Interviewer: The target is a bacterial dinitrogenase iron-molybdenum cofactor biosynthesis domain-containing protein, and the binder is an 87-residue minibinder.

Target: MKLAVPTSDGKNISKHVALSKFFYIYEDSKQVDKIENPLVENLKESSAPLHTHEGRGLGAGRIIPSLIAQKGVEVFLAREIGDGMRANMQRMGIKCIETQEKNIEQALSVI

Starting design: QRVTTMEEAREVILRIMERLADLAQDGKLTKRNADEIYRRELARLERLYAGSPGVDPERVRRQFERLFAILMDDLDDDEEARRRAAQ

The predicted pose of the binder on its target:
């Protein structure tokens, strides 16, 4: 079972998913992959505007579920998940688990 | 408190955006007050690097504006999702 967690330091779960630098991918409580968040990473490329061909409001609630799904993730573990993002995760077959734990290892141990 | 590099500016932008996301969750950042809050936070950010040769003001403004737009789009998406669920 592949699980994704938003984190900026690899130790703690980010409070706000859209502002997280990375999404760490776990399998059997071991990190097996890492995704850089393009909404945050592309700030380093200040001269290259980021937009899609469709030009619609490109919030994190639409982009992040697609990125997570491409990695075969089945569960998204976060502290808070917006209603739009939750709906899109569900559409992609990704189960959302909300945790009160800030520390990733602690959050993984109780699920 | 002084910001002297683009890397430092990016980290400050992200910290500001985390605070704005908190305000939005609390209903204190809305479409009605977005322009005021945007201008206030951008002015505060600009004061932090004023005169620093390692910081390009236009790049900072574009990065902040982009993240702010993403936050506002997520608010719209969240509201729409709630509206569909409440039919």
């Amino acid at each position: 079972m592949k699980l994704a967690v938003p984190t900026s330091d690899g130790k703690n779960i980010s409070k706000h998913v859209a502002l997280s630098k990375f999404f760490y991918i776990y399998e059997d409580s071991k990190q097996v992959d890492k995704i850089e968040n393009p909404l945050v990473e592309n700030l380093k490329e200040s001269s290259a505007p980021l937009h899609t061909h469709e030009g619609r409001g490109l919030g994190a609630g639409r982009i992040i579920p697609s990125l997570i799904a491409q990695k075969g993730v089945e569960v998204f573990l976060a502290r808070e998940i917006g209603d739009g993002m939750r709906a899109n995760m569900q559409r992609m077959g990704i189960k959302c688990i909300e945790t009160q734990e800030k520390n990733i290892e602690q959050a993984l141990s109780v699920i | 408190q002084r910001v002297t590099t683009m890397e430092e500016a990016r980290e400050v932008i992200l910290r500001i955006m985390e605070r704005l996301a908190d305000l939005a969750q609390d209903g204190k950042l809305t479409k009605r007050n977005a322009d005021e809050i945007y201008r206030r936070e951008l002015a505060r950010l600009e004061r932090l690097y004023a005169g620093s040769p390692g910081v390009d003001p236009e790049r900072v403004r574009r990065q902040f504006e982009r993240l702010f737009a993403i936050l506002m789009d997520d608010l719209d998406d969240d509201e729409e999702a709630r509206r569909r669920a409440a039919q």

How does the design sit?

Designer: Every structure and binding outcome here is a computed prediction, and none comes from an assay. The binder uses helices 1 and 3. Helix 1 lies across target K15, H16, L19, K21 and V40. Helix 3 runs past target L43 and L39, then reaches two glycine-rich stretches, where binder D74 hydrogen-bonds to the backbone of A60 and G61, and binder D78 to that of D83 and G84.

Interviewer: What happens with R10L and A21V in helix 1, plus R66Y and L67S in helix 3?

Designer: Predicted affinity falls sharply. In the parent sequence, these positions meet target V40, H16, L50 and L43. The candidate has no reliable placement, so its contacts cannot be read. Serine at 67 may give up useful hydrophobic contact with L43, but any of the mutations could contribute.

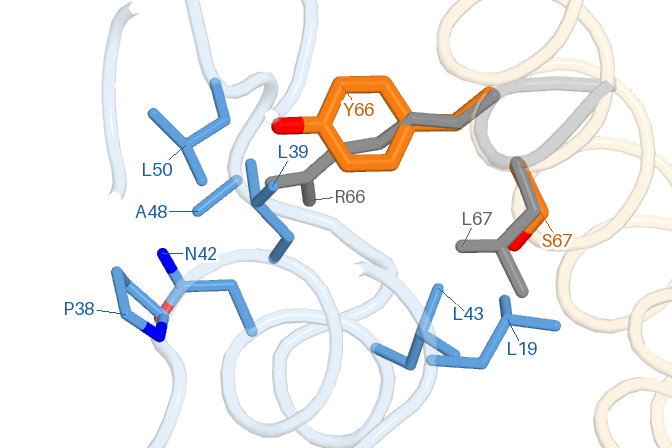
R66Y and L67S are overlaid on the earlier pose near target L39, L43 and L50, with old side chains gray, new ones orange and target residues blue. Here and below, any dashes link polar atoms that lie close in one sampled model; the description keeps to bonds found in a majority of the models.

Interviewer: And R10P, M17F, L67E and D78N, across both helices?

Designer: This candidate is predicted to bind more weakly. Binder F17 still meets target L19, and N78 keeps its hydrogen bonds to D83 and G84. But P10 loses arginine's bond to the V40 backbone and may distort helix 1, while E67 puts a charge against hydrophobic L43.

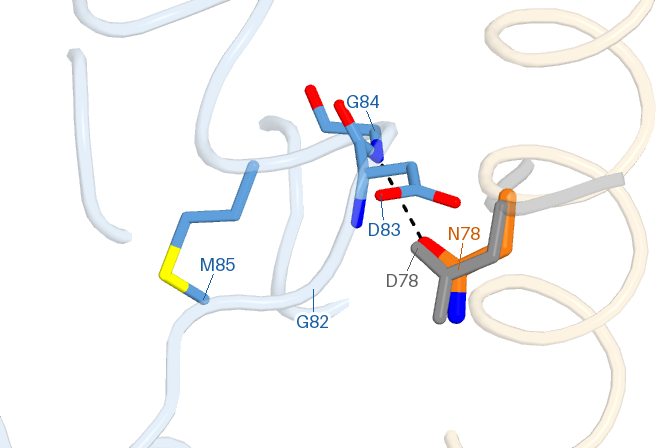
D78N is shown with target G82, D83 and G84.

Interviewer: What about L14W alone, in helix 1?

Designer: It is predicted to bind much more weakly. The leucine rests against target V40, whereas tryptophan leaves the complex without a dependable pose. I infer that its double ring is too bulky here.

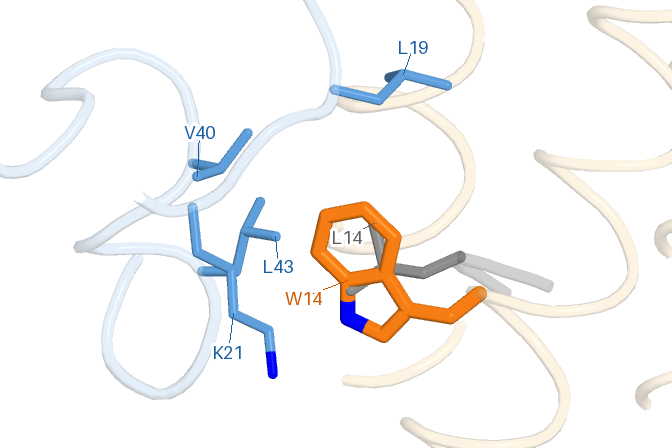
L14W is shown with target L19, K21, V40 and L43.

Interviewer: How do E18L and A21P in helix 1 fare with D74N and D78E in helix 3?

Designer: Predicted affinity falls a long way, and the docking becomes uncertain. The mutations alter binder contacts with target H16 and L19, put proline in a helix, and change both backbone-binding aspartates. Their effects cannot be separated.

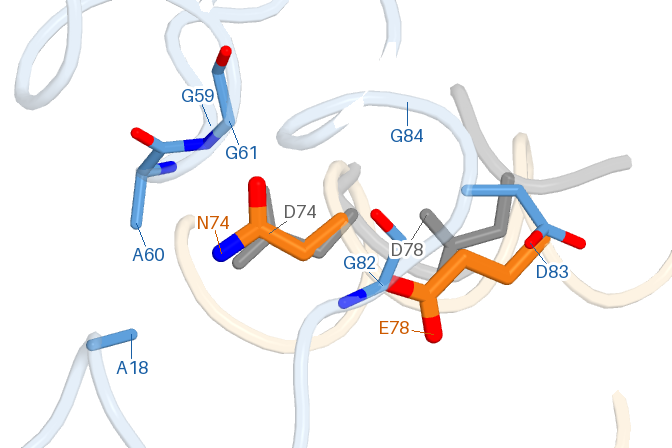
D74N and D78E are overlaid on the earlier pose near target A60, G61, D83 and G84.

Interviewer: What does A81V do, late in helix 3?

Designer: Predicted affinity rises, and this becomes the parent sequence. Both residues touch target D83, and valine's extra methyl groups may fit it more snugly. Binder R84 also stops crowding the like-charged target R91, although binder Q63 loses a hydrogen bond to L43.

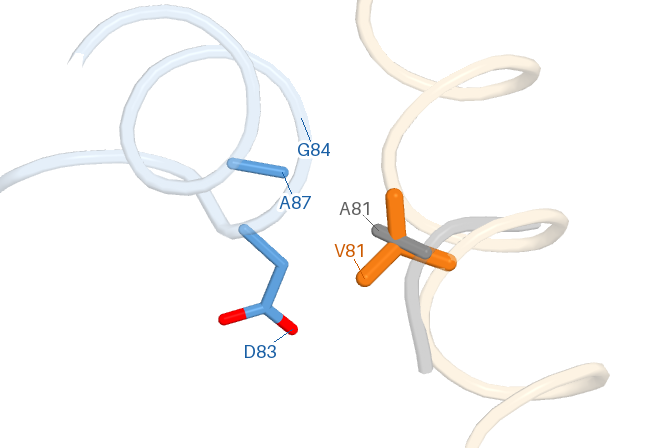
A81V is shown with target D83, G84 and A87.

Interviewer: And R10Y in helix 1 with R59L in helix 3?

Designer: The candidate is predicted to bind more tightly, so both carry forward. Binder R10 bonds to target V40 and E41 but sits near positive K21, and R59 sits near positive K44. Now Y10 lies against target L43, and L59 against K44 and E45. Binder Q63 and R66 also gain backbone bonds to L43 and L39. Trading repulsion for packing plausibly helps, though neither mutation is isolated.

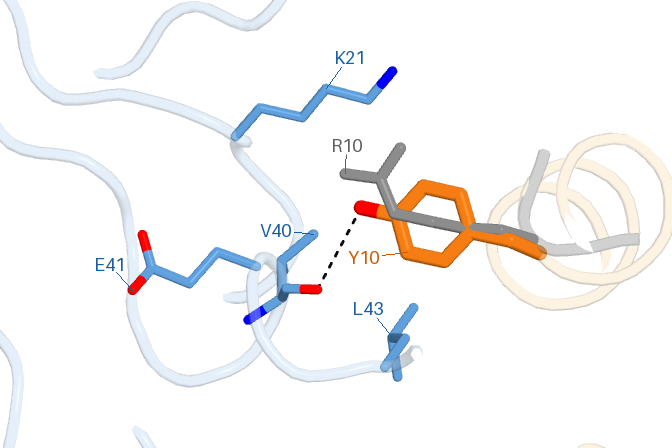
R10Y is shown with target K21, V40, E41 and L43.

Interviewer: What follows from Q63R, R66A, I70V and D76L, all in helix 3?

Designer: Predicted affinity holds about level, and the parent sequence stays. Binder position 63 moves its backbone bond from target L43 to V40, while A66 gives up the bond to L39. Binder V70 keeps L39 and G59 and adds A60, and L76 replaces a salt bridge to target R56 with simple contact. Gains and losses may cancel.

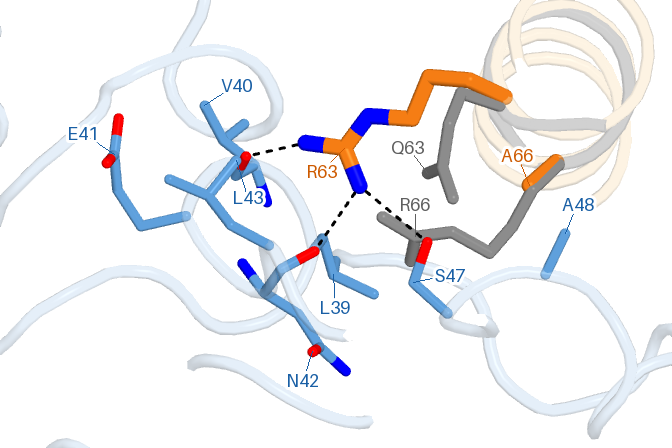
Q63R and R66A are shown with target L39, V40 and L43.

Interviewer: How about Q63G and R82A, in the same helix?

Designer: Predicted binding is essentially unchanged, so neither is kept. Binder G63 only grazes target L43, A82 cannot form the salt bridge to D83, and R66 loses its bond to L39. Those interactions appear dispensable here.

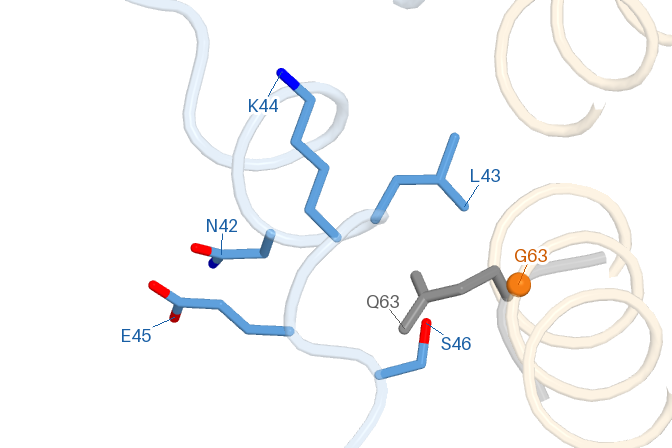
Q63G is shown with target N42, L43 and K44.

Interviewer: And L14Y and E18H in helix 1, with L59Y and R82H in helix 3?

Designer: Predicted affinity falls. Binder Y14 gives up target L43 and bonds to the L19 backbone, while H18 stays against L19. Binder Y59 trades its packing for a hydrogen bond to N42, and H82 swaps the D83 salt bridge for another hydrogen bond. Binder I70 and D74 both lose contact with target G59, which may outweigh the new bonds.

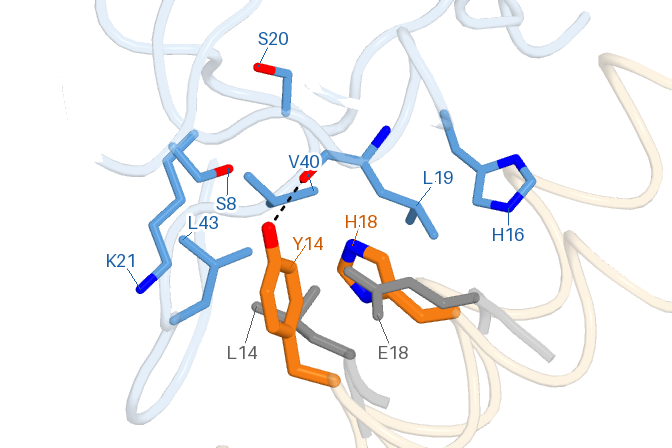
L14Y and E18H are shown with target H16, L19, K21 and V40.

Interviewer: What does R66A do by itself?

Designer: Predicted affinity falls steeply. Alanine touches target L43 but cannot bond to L39. That bond also vanishes harmlessly with Q63G and R82A, so the likelier cause lies further along helix 3, where binder I70 and D74 lose G59 and D74 loses its bond to A60. The earlier candidate containing R66A presumably compensates through its other mutations.

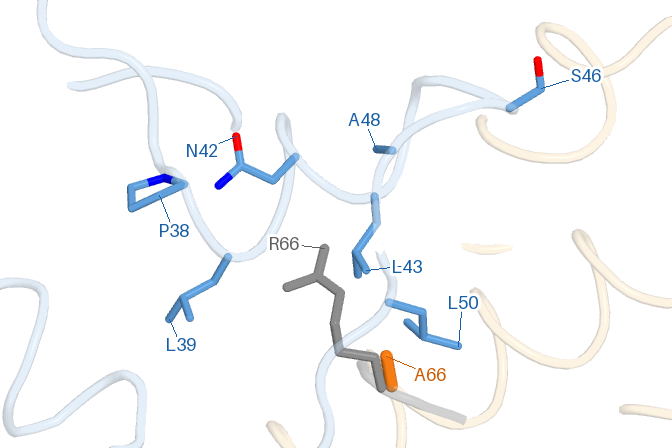
R66A is shown with target L39, L43 and L50.

Interviewer: What about E11D in helix 1 and L67F in helix 3?

Designer: Together they are predicted to bind more weakly. The shorter binder D11 no longer makes the salt bridge to target K21. Binder F67 leaves L43 for L19 and L39, and Q63 loses its bond to L43. Either reach or shape could be responsible.

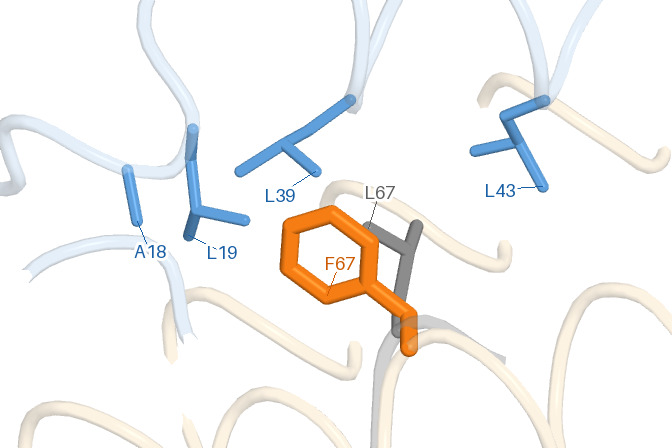
L67F is shown with target L19, L39 and L43.

Interviewer: And L14I in helix 1, with I70E, D74V and D78R in helix 3?

Designer: There is a large fall in predicted affinity. Binder I14 keeps target V40 but loses L43. Binder E70 bonds to the backbone from L58 to A60, yet V74 makes no lasting contact and R78 merely brushes E80. Both aspartates' backbone bonds disappear, along with salt bridges to target R62 and D83, and the glutamate apparently cannot compensate.

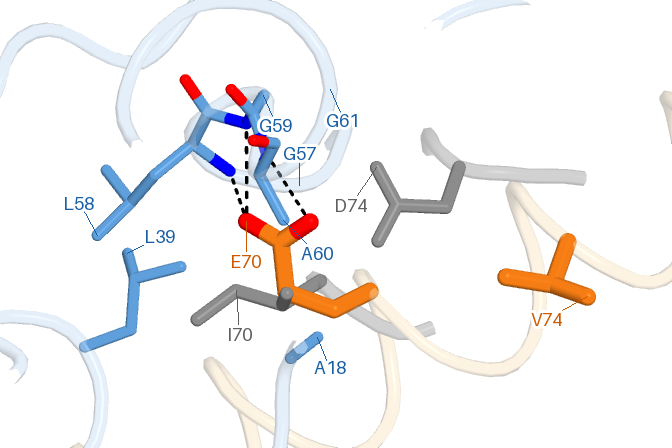
I70E and D74V are shown with target L58, G59, A60 and G61.

Interviewer: How does E18D in helix 1 fare with the binder's R62L in helix 3?

Designer: The pair is predicted to bind more weakly. Binder D18 meets target H16 instead of L19, and position 62 loses its faint contact with S46. Binder I70 and D74 lose G59, and D77 loses its salt bridge to the target's R62. Small local changes may be shifting how helix 3 sits.

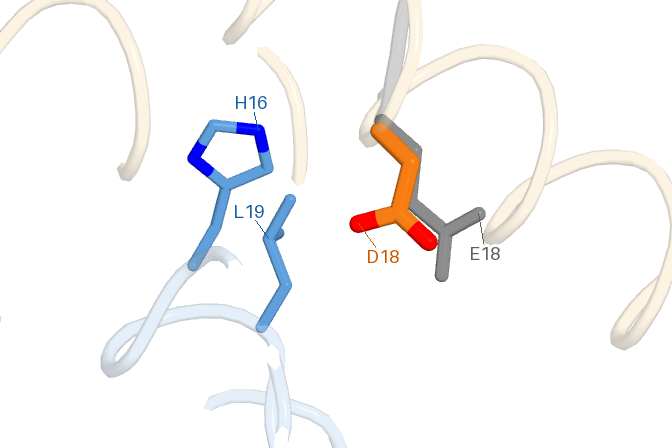
E18D is shown with target H16 and L19.

Interviewer: What about Y10E and D22S, both in helix 1?

Designer: This candidate is predicted to bind far more weakly, and its position on the target is unresolved. In the parent sequence, Y10 covers target L43, while D22 forms a salt bridge with K15 and a hydrogen bond with H16. Glutamate suits a hydrophobic patch poorly, and serine lacks the charge, so both are suspects.

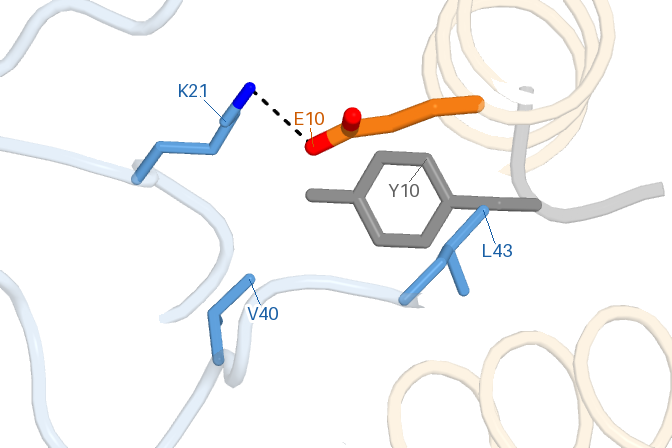
Y10E is shown with target K21, V40 and L43.

Interviewer: And L14R on its own?

Designer: Predicted affinity falls. Arginine hydrogen-bonds to target S8 and the L19 backbone, but abandons V40 and L43 and approaches positive K21. Binder D74 also loses its bond to A60. Together with the tryptophan result, this suggests the site prefers a medium-sized hydrophobic side chain.

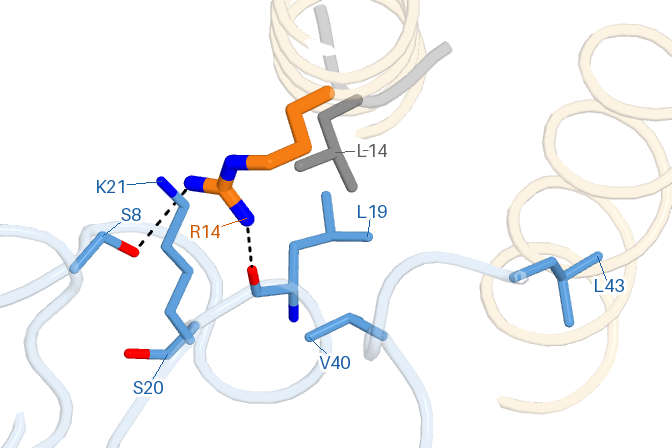
L14R is shown with target S8, L19, K21 and V40.

Interviewer: What comes of A21Y in helix 1, with R62E, A69G and D73S in helix 3?

Designer: It is predicted to bind more tightly and becomes the parent sequence. Alanine meets only target H16, whereas binder Y21 spans H16, A18 and L19. Binder E62 just grazes P49, and position 69 stays out of contact. Binder S73 gives up a salt bridge to target R56 and a bond to G57, only skimming that loop. The tyrosine's broader contact is a plausible explanation, but it is not isolated.

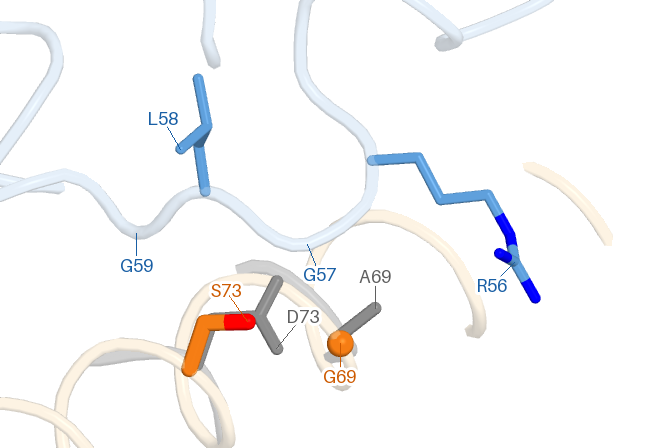
D73S and A69G are shown with target R56, G57, L58 and G59.

Interviewer: And M17Y in helix 1, with S73E, D77W and D78H in helix 3?

Designer: Predicted affinity falls heavily, and the binder shifts. Its Y17, E73 and H78 make no stable contacts, so position 17 loses target L19 and position 78 loses the D83 and G84 bonds. Binder W77 touches target R91 instead of pairing with R62. Binder Y21 also loses H16 and L19, and D22 loses K15, so the disruption involves both helices.

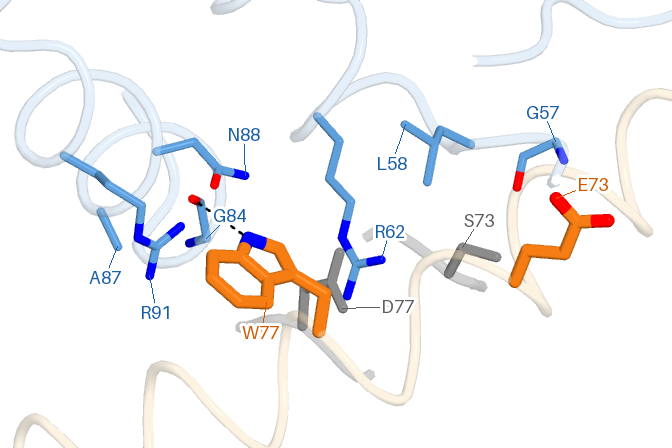
D77W and S73E are shown with target G57, L58, R62 and R91.

Interviewer: What about S73N and D74N, neighbors in helix 3?

Designer: They are predicted to bind much more weakly, which the contacts hardly explain. Binder N73 gains backbone bonds to target R56, G57 and L58, and N74 retains those to A60 and G61, though it loses G59. The missing charge may matter, since aspartate suits the exposed backbone NH groups where a helix begins. An effect from N73 remains possible.

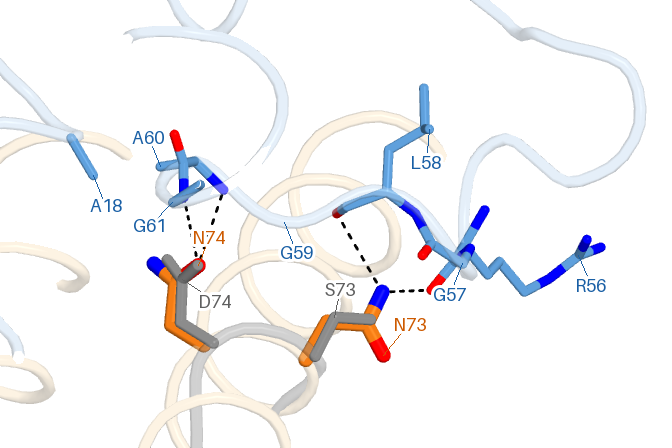
D74N and S73N are shown with target R56, G57, L58, A60 and G61.

Interviewer: And V3P in a loop, Y10F and Q25R in helix 1, and I70V in helix 3?

Designer: Predicted affinity stays about the same, and none is adopted. Binder position 3 remains off the interface. Binder F10 trades tyrosine's contacts with target L43 and K44, including a backbone bond, for V40, E41 and N42. Binder R25 gains a salt bridge to E80 but nears positive K15, while V70 keeps isoleucine's contacts.

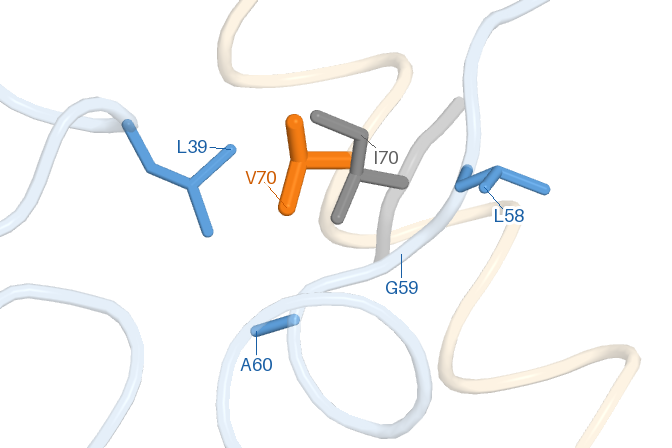
I70V is shown with target L39, G59 and A60.

Interviewer: Which design is best overall?

Designer: The one carrying R10Y, A21Y, R59L, R62E, A69G, D73S and A81V. It is predicted to bind far more tightly than the start, with a confidently modelled interface.

Final design: QRVTTMEEAYEVILRIMERLYDLAQDGKLTKRNADEIYRRELARLERLYAGSPGVDPELVREQFERLFGILMSDLDDDEEVRRRAAQ

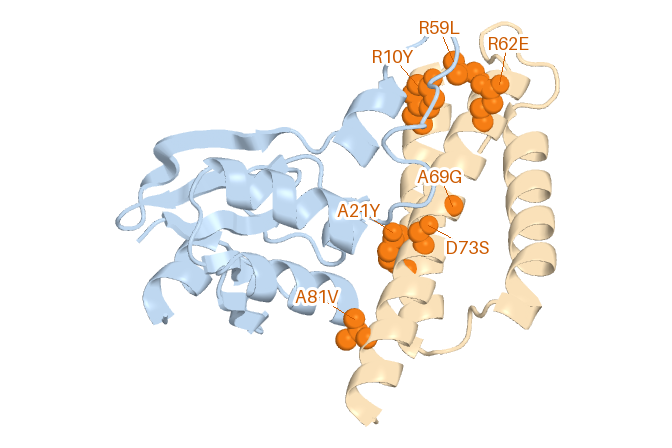
The final complex has the target in pale blue, the binder in pale orange and the changed side chains as orange spheres.

Interviewer: So what does this target want from a binder?

Designer: The predictions favor hydrophobic cover for target L19, L39, V40 and L43. That means leucine at binder 14 and 67, methionine at 17, isoleucine or valine at 70, and aromatic rings at 10 and 21. Valine at 81 helps on its own, while most other preferences rest on combined mutations.

They also favor aspartates at binder 74 and 78, where target helices begin, and acidic residues at 11, 22 and 77, facing target K21, K15 and R62. Binder R66 is worth keeping, whereas 63 and 82 look tolerant.

They disfavor bulk or charge at binder 14, neutralizing the aspartates, and positive side chains beside target K21 or K44. Extra hydrogen bonds do not ensure higher predicted affinity, particularly when helix 3 loses its hold on target G59 and A60.